# Side-Chain Choices in a Minibinder for Ribonuclease VapC

Our target is ribonuclease VapC, from Actinomycetes.

Target sequence: MIYLDASALVTFVVRRRNAEALDAFLSAHEDVTCTSTIGFVETVRTCDQIGGFPNLMATLLRDHNEIKVTDVIRDAAARVPGLVRSLDAIHVASAEQLGSELTALVTYDSRMAESARKAGLPVAMPGAE

Starting minibinder: ETVEERLRRHARRFEKWLRHFAGQFPEVRRWAEENGIVERILSMSAEELEAAISSLESFLAGSENPEVRDYLPEVRKWKAQLQEIKAEGRQ

The two are predicted to dock like this:
């Protein structure tokens, strides 16, 4: 499964600089894409500031699987070490819960990428590597 | 892409998702093991796969764990996507 954080989803939705590289990465894996409950919220809020994305929440929920913030993920996120923000810790812990099913955590946030790599997770930054 | 290719991709994606879900919740793992679901997903017909997803939906609906029941929308999404693929195959 490919875990997309909010930075990756925003890149995909608004067609930021790395959007084509991200498309190629997703097509090459033929894999389920997912994010946290908070990833949907962050993406919609960020894209609403730009405008022009009616019904974005429904579109995202249709196209991506939701990883619920379970008690296990909440507790794991509280223990994520480093300078990451609380929402970033939830993303890292959620991706970690995929275990052997995780193909990559996709993020363009360098702090989250560093934290996830320290946790032993495969990280991808298509077009920014 | 052919309808059969879409069906096979849907089955592969559902199998990966189910392995993750079963890894999170011991009761889902036991359900999957007791029914031999994971071993059969990739070879299932469209009808067999829909029956397996519907069985999972029923199992989740009967769960006493609200965190397990919270995944009902995801399971329903898997079924709805399969129904769309099947509808295209009837053309």
């Amino acid at each position: 499964m490919i875990y997309l954080d909010a930075s990756a989803l925003v890149t995909f939705v608004v067609r930021r600089r790395n959007a084509e590289a991200l498309d190629a990465f997703l097509s090459a894996h033929e894999d389920v894409t997912c994010t946290s409950t908070i990833g949907f919220v962050e993406t919609v809020r960020t894209c609403d500031q730009i405008g022009g994305f009616p019904n974005l929440m429904a579109t995202l929920l249709r196209d991506h699987n939701e990883i619920k913030v379970t008690d296990v993920i909440r507790d794991a996120a509280a223990r994520v070490p480093g300078l990451v923000r609380s929402l970033d810790a939830i993303h890292v812990a959620s991706a970690e819960q995929l275990g052997s099913e995780l193909t990559a955590l996709v993020t363009y946030d360098s702090r989250m990428a560093e934290s996830a790599r320290k946790a032993g997770l495969p990280v991808a930054m298509p077009g920014a590597e | 892409e052919t309808v059969e290719e879409r069906l096979r991709r849907h089955a592969r994606r559902f199998e990966k998702w189910l392995r993750h879900f079963a890894g999170q919740f011991p009761e889902v793992r036991r359900w999957a093991e007791e029914n031999g679901i994971v071993e059969r997903i990739l070879s299932m017909s469209a009808e067999e796969l829909e029956a397996a997803i519907s069985s999972l939906e029923s199992f989740l609906a009967g769960s006493e764990n609200p965190e397990v029941r919270d995944y009902l929308p995801e399971v329903r999404k898997w079924k709805a996507q399969l129904q769309e693929i099947k509808a295209e195959g009837r053309q």

Every structure and binding outcome we discuss is a computed prediction, not a measurement.

## Round 1: Y71R

We first assess Y71R, in the binder's fifth helix, and its predicted binding is far weaker than that of the starting design. Tyr71 rests against the target's Lys68 and hydrogen bonds to its backbone. With arginine there, no reliable binding pose emerges. We have probably lost a useful flat ring while bringing a positive charge up to a lysine. The starting sequence remains our working design.

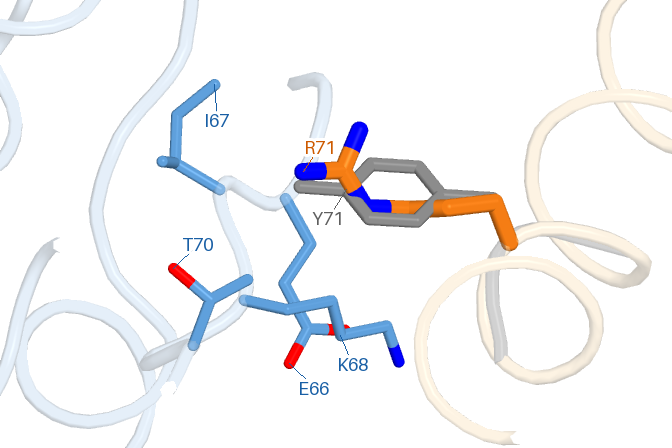
Y71R laid onto the earlier design's pose, with the old side chain in gray, the new one in orange, and target residues Glu66, Ile67, Lys68 and Thr70 in blue. Here and below, any dashes link polar atoms that lie close in one sampled model; the text goes by what most predictions agree on, which may be fewer bonds.

## Round 2: Q81R

The model suggests that Q81R, further along helix 5, leaves affinity for the target higher than before. Gln81 only grazes the target's Arg62. Arginine hydrogen bonds to the backbone of that residue and also to the target's Asn65. Its longer side chain, tipped with hydrogen bond donors, seems to span a gap that glutamine cannot. We carry Q81R forward.

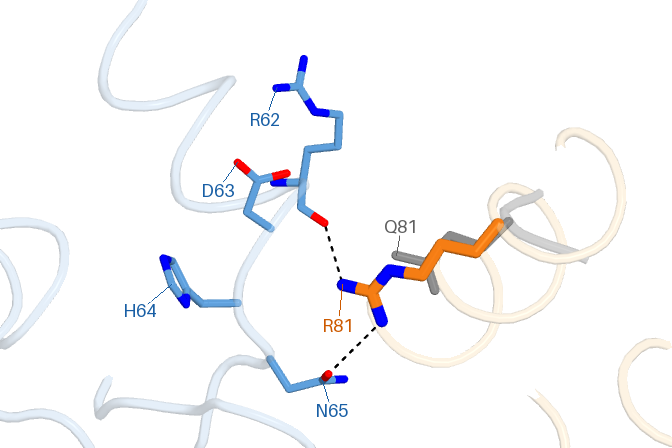
Q81R beside target residues Arg62, Asp63, His64 and Asn65.

## Round 3: R81D

When R81D is applied at the same position, binding is expected to weaken sharply. We give up the arginine that bonds to the target's Arg62 and Asn65, and the binder can no longer be placed with confidence. Aspartate is short and has no donor to offer a backbone carbonyl, which may be why. Arg81 stays.

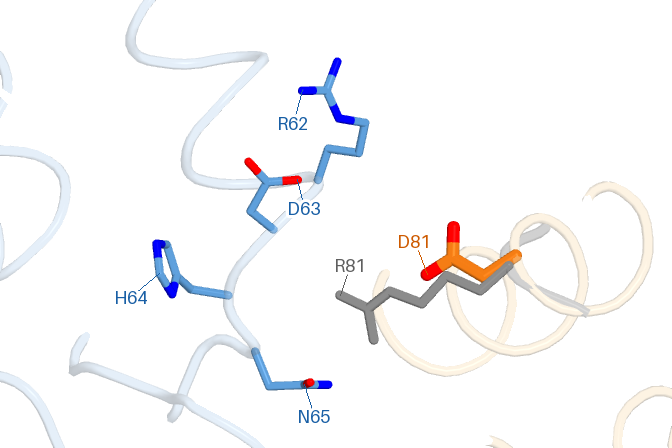
R81D on the earlier design's pose, with target residues Arg62 through Asn65.

## Round 4: Y71R

Here we assess Y71R again, now alongside Arg81, and its predicted binding is far weaker than the working design's. The tyrosine's packing and backbone hydrogen bond with the target's Lys68 give way to an uncertain pose. Apparently the added bonds elsewhere on helix 5 cannot cover the loss, so we keep Tyr71.

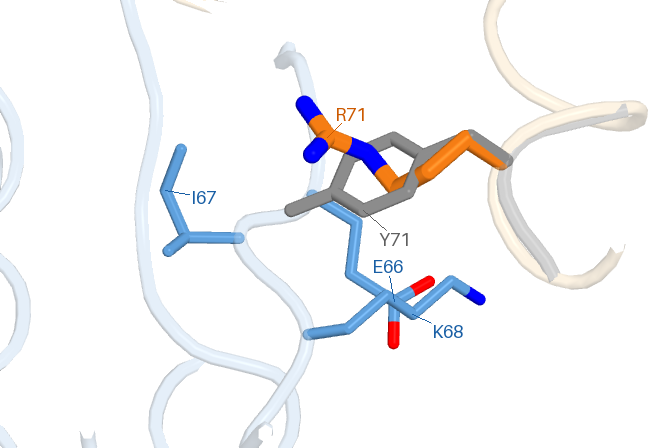
Y71R overlaid on the earlier pose, near target residues Glu66, Ile67 and Lys68.

## Round 5: K77Y

The model suggests that K77Y, also in helix 5, leaves affinity much lower than before. Lys77 hydrogen bonds to the target's backbone at Leu61 and His64, whereas the variant has no dependable pose. A small amino group on a flexible chain can settle between carbonyls, and a rigid ring plausibly cannot. We retain the lysine.

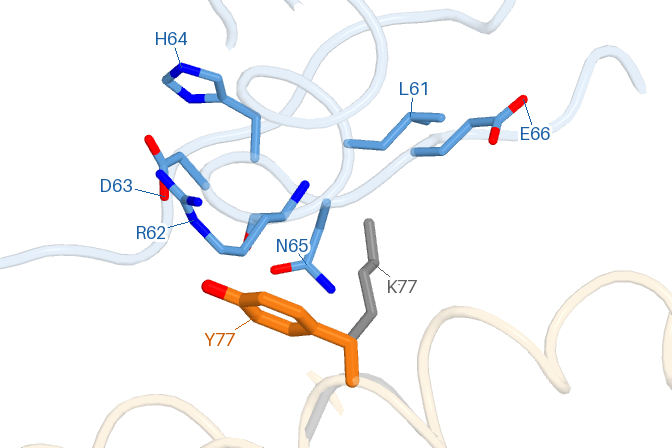
K77Y laid onto the earlier pose, with target residues Leu61 through Glu66.

## Round 6: R19P

When we move to the binder's first helix and apply R19P, predicted binding weakens greatly. Arg19 lies against the target's Glu101, and with proline the model settles on no convincing complex. Losing a positive side chain beside a glutamate could explain this. Proline also lacks the amide hydrogen that a helix relies on, which may add to the cost. We set it aside.

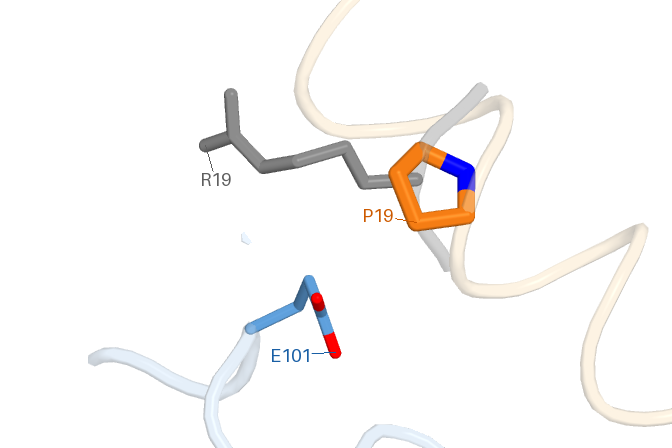
R19P next to the target's Glu101.

## Round 7: W17F

Next we assess W17F, in helix 1, and its computed binding is far weaker than the working design's. Trp17 merely brushes the target's Met1 and Asn65, yet phenylalanine leaves the pose unresolved. Such light contacts do not explain so large an effect. Perhaps the bigger ring supports the binder's own fold. Trp17 remains.

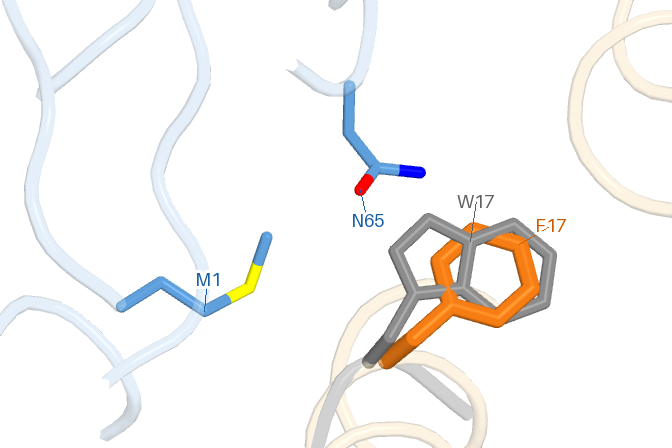
W17F on the earlier pose, with target residues Met1 and Asn65.

## Round 8: W78F

The model suggests that W78F, the same exchange in helix 5, leaves affinity far lower. In the working design, Trp78 sits against the target's Val32 and Asn65, while the variant yields no trustworthy placement. Phenylalanine is still aromatic, so the likely lesson is that this patch needs the breadth of an indole ring. We keep the tryptophan.

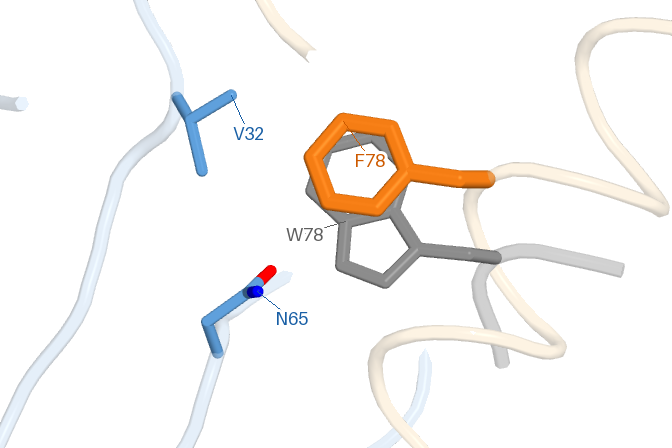
W78F beside target residues Val32 and Asn65.

## Round 9: R19W

When R19W is applied in helix 1, binding is predicted to fall steeply. We again remove the arginine that meets the target's Glu101, and again no clear pose results. Tryptophan fits a helix far more readily than proline, so backbone disruption is unlikely to account for both outcomes. What both lack is a flexible, positive side chain. Arg19 stays.

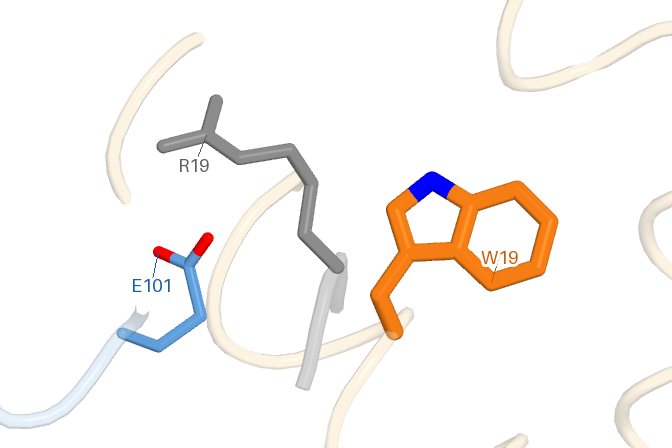
R19W with the target's Glu101.

## Round 10: A11F

The variant assessed here is A11F, in helix 1, and its modelled binding is much weaker than the working design's. Ala11 has no lasting contact with the target, and the variant cannot be positioned reliably, so the contacts offer no explanation. A bulky ring might crowd the binder's own helices. We keep alanine.

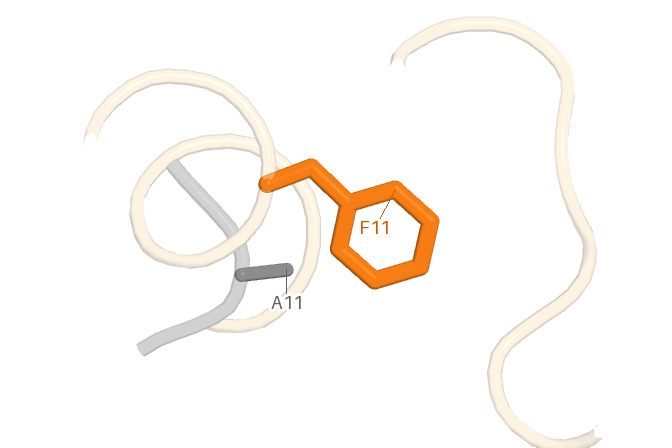
A11F, with no target residue close enough to be drawn.

## Round 11: R81N

The model suggests that R81N, back in helix 5, leaves affinity far lower than before. In place of arginine's hydrogen bonds to the target's Arg62 backbone and Asn65, we get an ill-defined complex. Asparagine is neutral and can donate hydrogen bonds, yet it fares badly, as aspartate does. That points to reach as a requirement, and we hold on to Arg81.

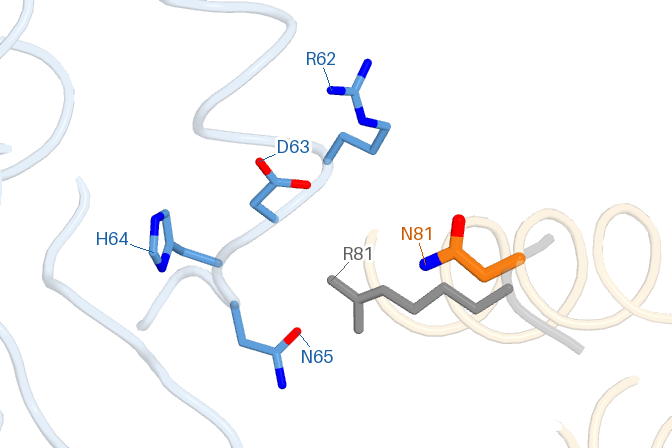
R81N near target residues Arg62, Asp63, His64 and Asn65.

## Round 12: K77T

When K77T is applied, one helical turn away, binding is expected to weaken severely. Lys77 reaches the backbone of the target's Leu61 and His64, while threonine gives no credible pose and is probably too short. With both a large and a small hydroxyl-bearing replacement doing poorly, lysine's slender shape and charged tip appear to matter. The working design is unchanged.

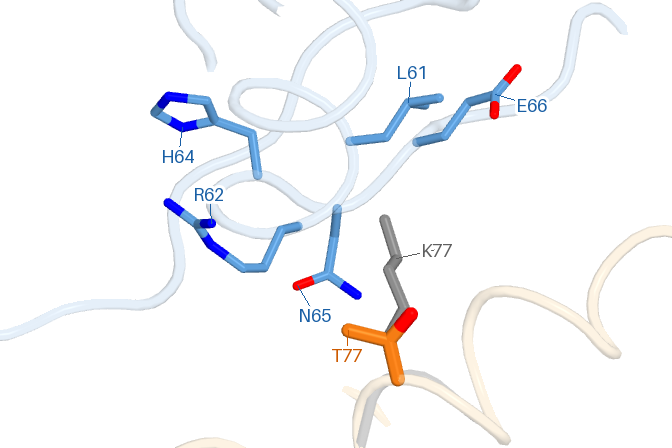
K77T overlaid on the earlier pose, with target residues Leu61, Arg62, His64, Asn65 and Glu66.

## Round 13: R9Y

Now we assess R9Y, in helix 1, and its predicted binding is far weaker than the working design's. Arg9 makes only glancing contact with the target's Glu30, but with tyrosine the binder's placement becomes uncertain. That contact alone hardly explains the result, although attraction between opposite charges could be helping at a distance. We keep Arg9.

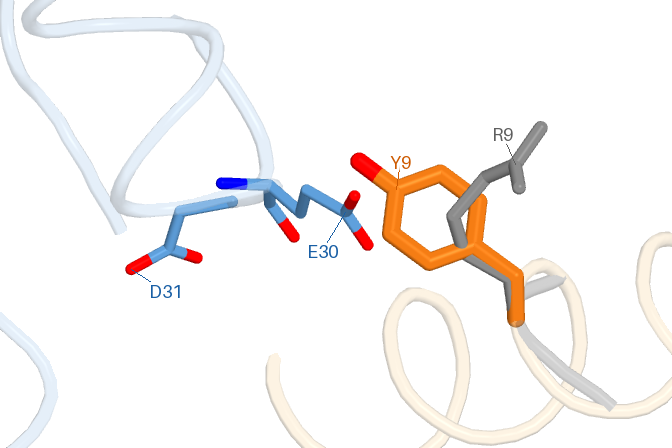
R9Y laid onto the earlier pose, near target residues Glu30 and Asp31.

## Round 14: R13I

The model suggests that R13I, a turn further along helix 1, leaves affinity much lower. Arg13 hydrogen bonds to the backbone of the target's Glu30 and leans on the target's Val32. The isoleucine variant finds no secure pose. Isoleucine might suit a valine neighbor, but it offers this acidic loop neither charge nor a side-chain hydrogen bond, which may be the problem. We drop it.

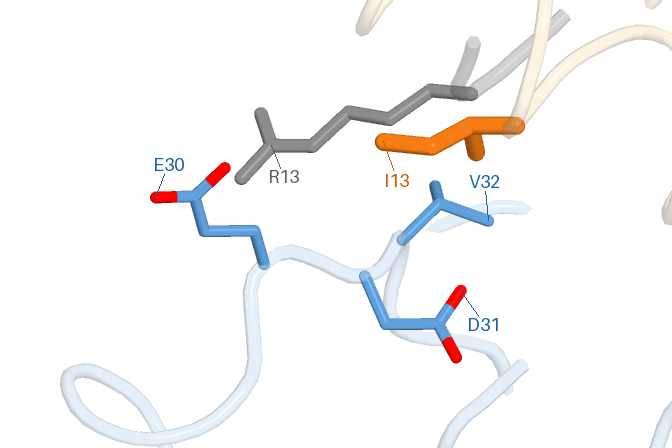
R13I beside target residues Glu30, Asp31 and Val32.

## Round 15: K16R

When K16R is applied, also in helix 1, predicted binding weakens drastically. Lys16 forms a salt bridge with the target's Asp31, and although arginine keeps the charge, no reliable complex appears. The contacts do not tell us why. Possibly the broad guanidinium group fits poorly where a compact amino group sits well. Lys16 stays.

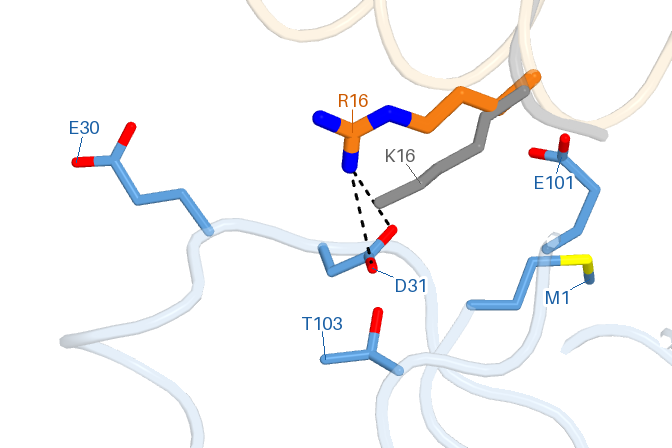
K16R among target residues Met1, Glu30, Asp31, Glu101 and Thr103.

## Round 16: R13K

We return to binder position 13 to assess R13K, and its predicted binding is far stronger than the working design's. Lysine gives up arginine's hydrogen bond to the target's Glu30 backbone, keeps the contact with Val32, and now lies against Asp31 too. Nearby, the binder's Trp17 comes to rest on the target's Asn65.

Taking isoleucine into account, we can infer that this site favors a positive charge, and that the slimmer lysine may let helix 1 seat more snugly. Notice that a design can lose a hydrogen bond and still improve. R13K joins Q81R in the working design.

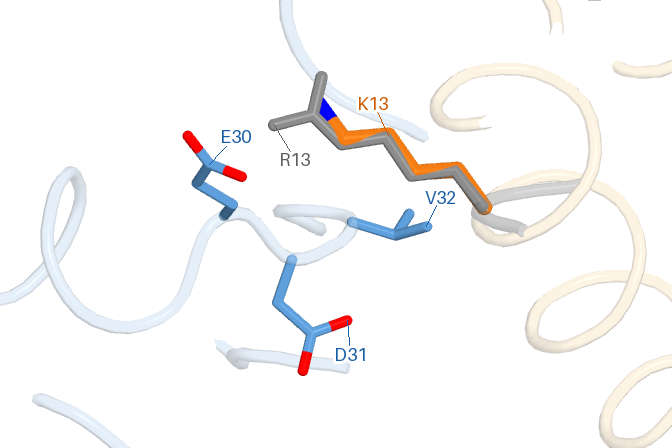
R13K with target residues Glu30, Asp31 and Val32.

## Round 17: H20W

The model suggests that H20W, in helix 1, leaves affinity higher than before. His20 contacts the target's Met1, Leu98 and Glu101. Tryptophan preserves those contacts, extends to the target's Ile67, and hydrogen bonds to the backbone of its Gln97. The larger ring seems to fill this partly hydrophobic site more completely.

The neighbors may contribute as well. The binder's Arg19 gains a salt bridge with the target's Glu101, and the binder's Gln24 gains a hydrogen bond to the target's Gln97 backbone. We carry H20W forward.

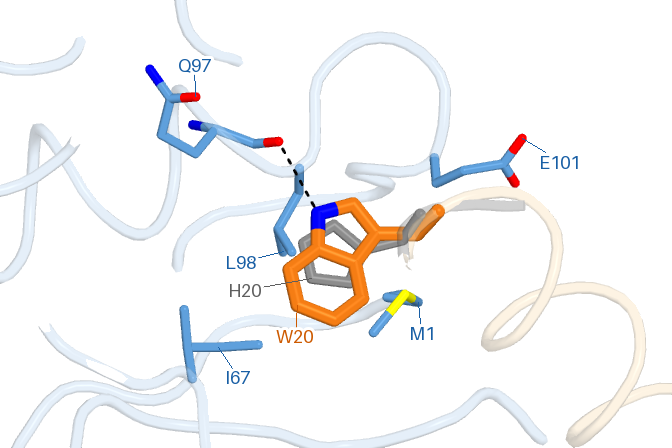
H20W among target residues Met1, Ile67, Gln97, Leu98 and Glu101.

## Round 18: Q24S

When Q24S is applied, further along helix 1, binding is predicted to stay about the same. Gln24 hydrogen bonds to the target's Gln97 backbone, while the shorter serine scarcely reaches that residue. Meanwhile, the binder's Asp70 gains packing against the target's Lys68. Either the changes offset each other or the hydrogen bond contributes little. With no clear gain, we keep Gln24.

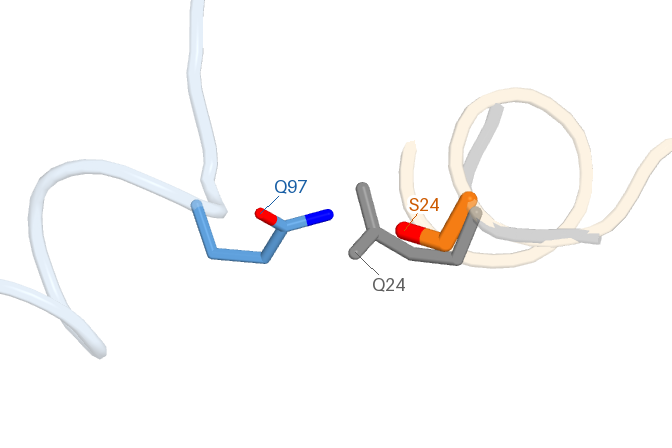
Q24S next to the target's Gln97.

## What this target wants from a binder

Our best design overall comes from round 17. It carries R13K, H20W and Q81R, has a confidently modelled interface, and is predicted to bind far better than the starting sequence.

Final design: ETVEERLRRHARKFEKWLRWFAGQFPEVRRWAEENGIVERILSMSAEELEAAISSLESFLAGSENPEVRDYLPEVRKWKARLQEIKAEGRQ

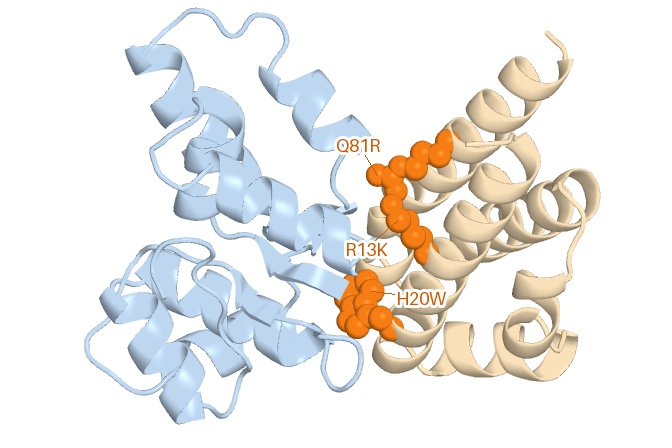
The whole final complex, with the target in pale blue, the binder in pale orange, and the side chains changed by R13K, H20W and Q81R as orange spheres.

So what do we take away? Helices 1 and 5 of the binder carry the interface. Along helix 1, the predictions favor positive side chains facing the target's acidic loops: Arg9, Lys13 and Lys16 toward its Glu30 and Asp31, and Arg19 toward its Glu101. Shape seems to count too, since lysine is strongly preferred to arginine at positions 13 and 16. They also favor tryptophan at position 17, beside the target's Asn65, and at position 20, against its Met1, Ile67 and Leu98. Position 24 accepts either glutamine or serine.

Along helix 5, the predictions favor long hydrogen bond donors, Lys77 and Arg81, that reach the target's backbone between Leu61 and His64. They pair these with broad rings, Tyr71 on the target's Lys68 and Trp78 on its Val32 and Asn65. The binder's Glu67, Asp70 and Glu74 also make contact, but no round tests them.

Finally, the predictions advise against shortening those long donors, shrinking the tryptophans to phenylalanine, replacing Tyr71 with arginine, or removing the positive charges that helix 1 presents to the target. They likewise disfavor proline at binder position 19 and a bulky ring at position 11 or 77. Even a conservative mutation deserves checking, because here it can shift predicted binding a long way in either direction.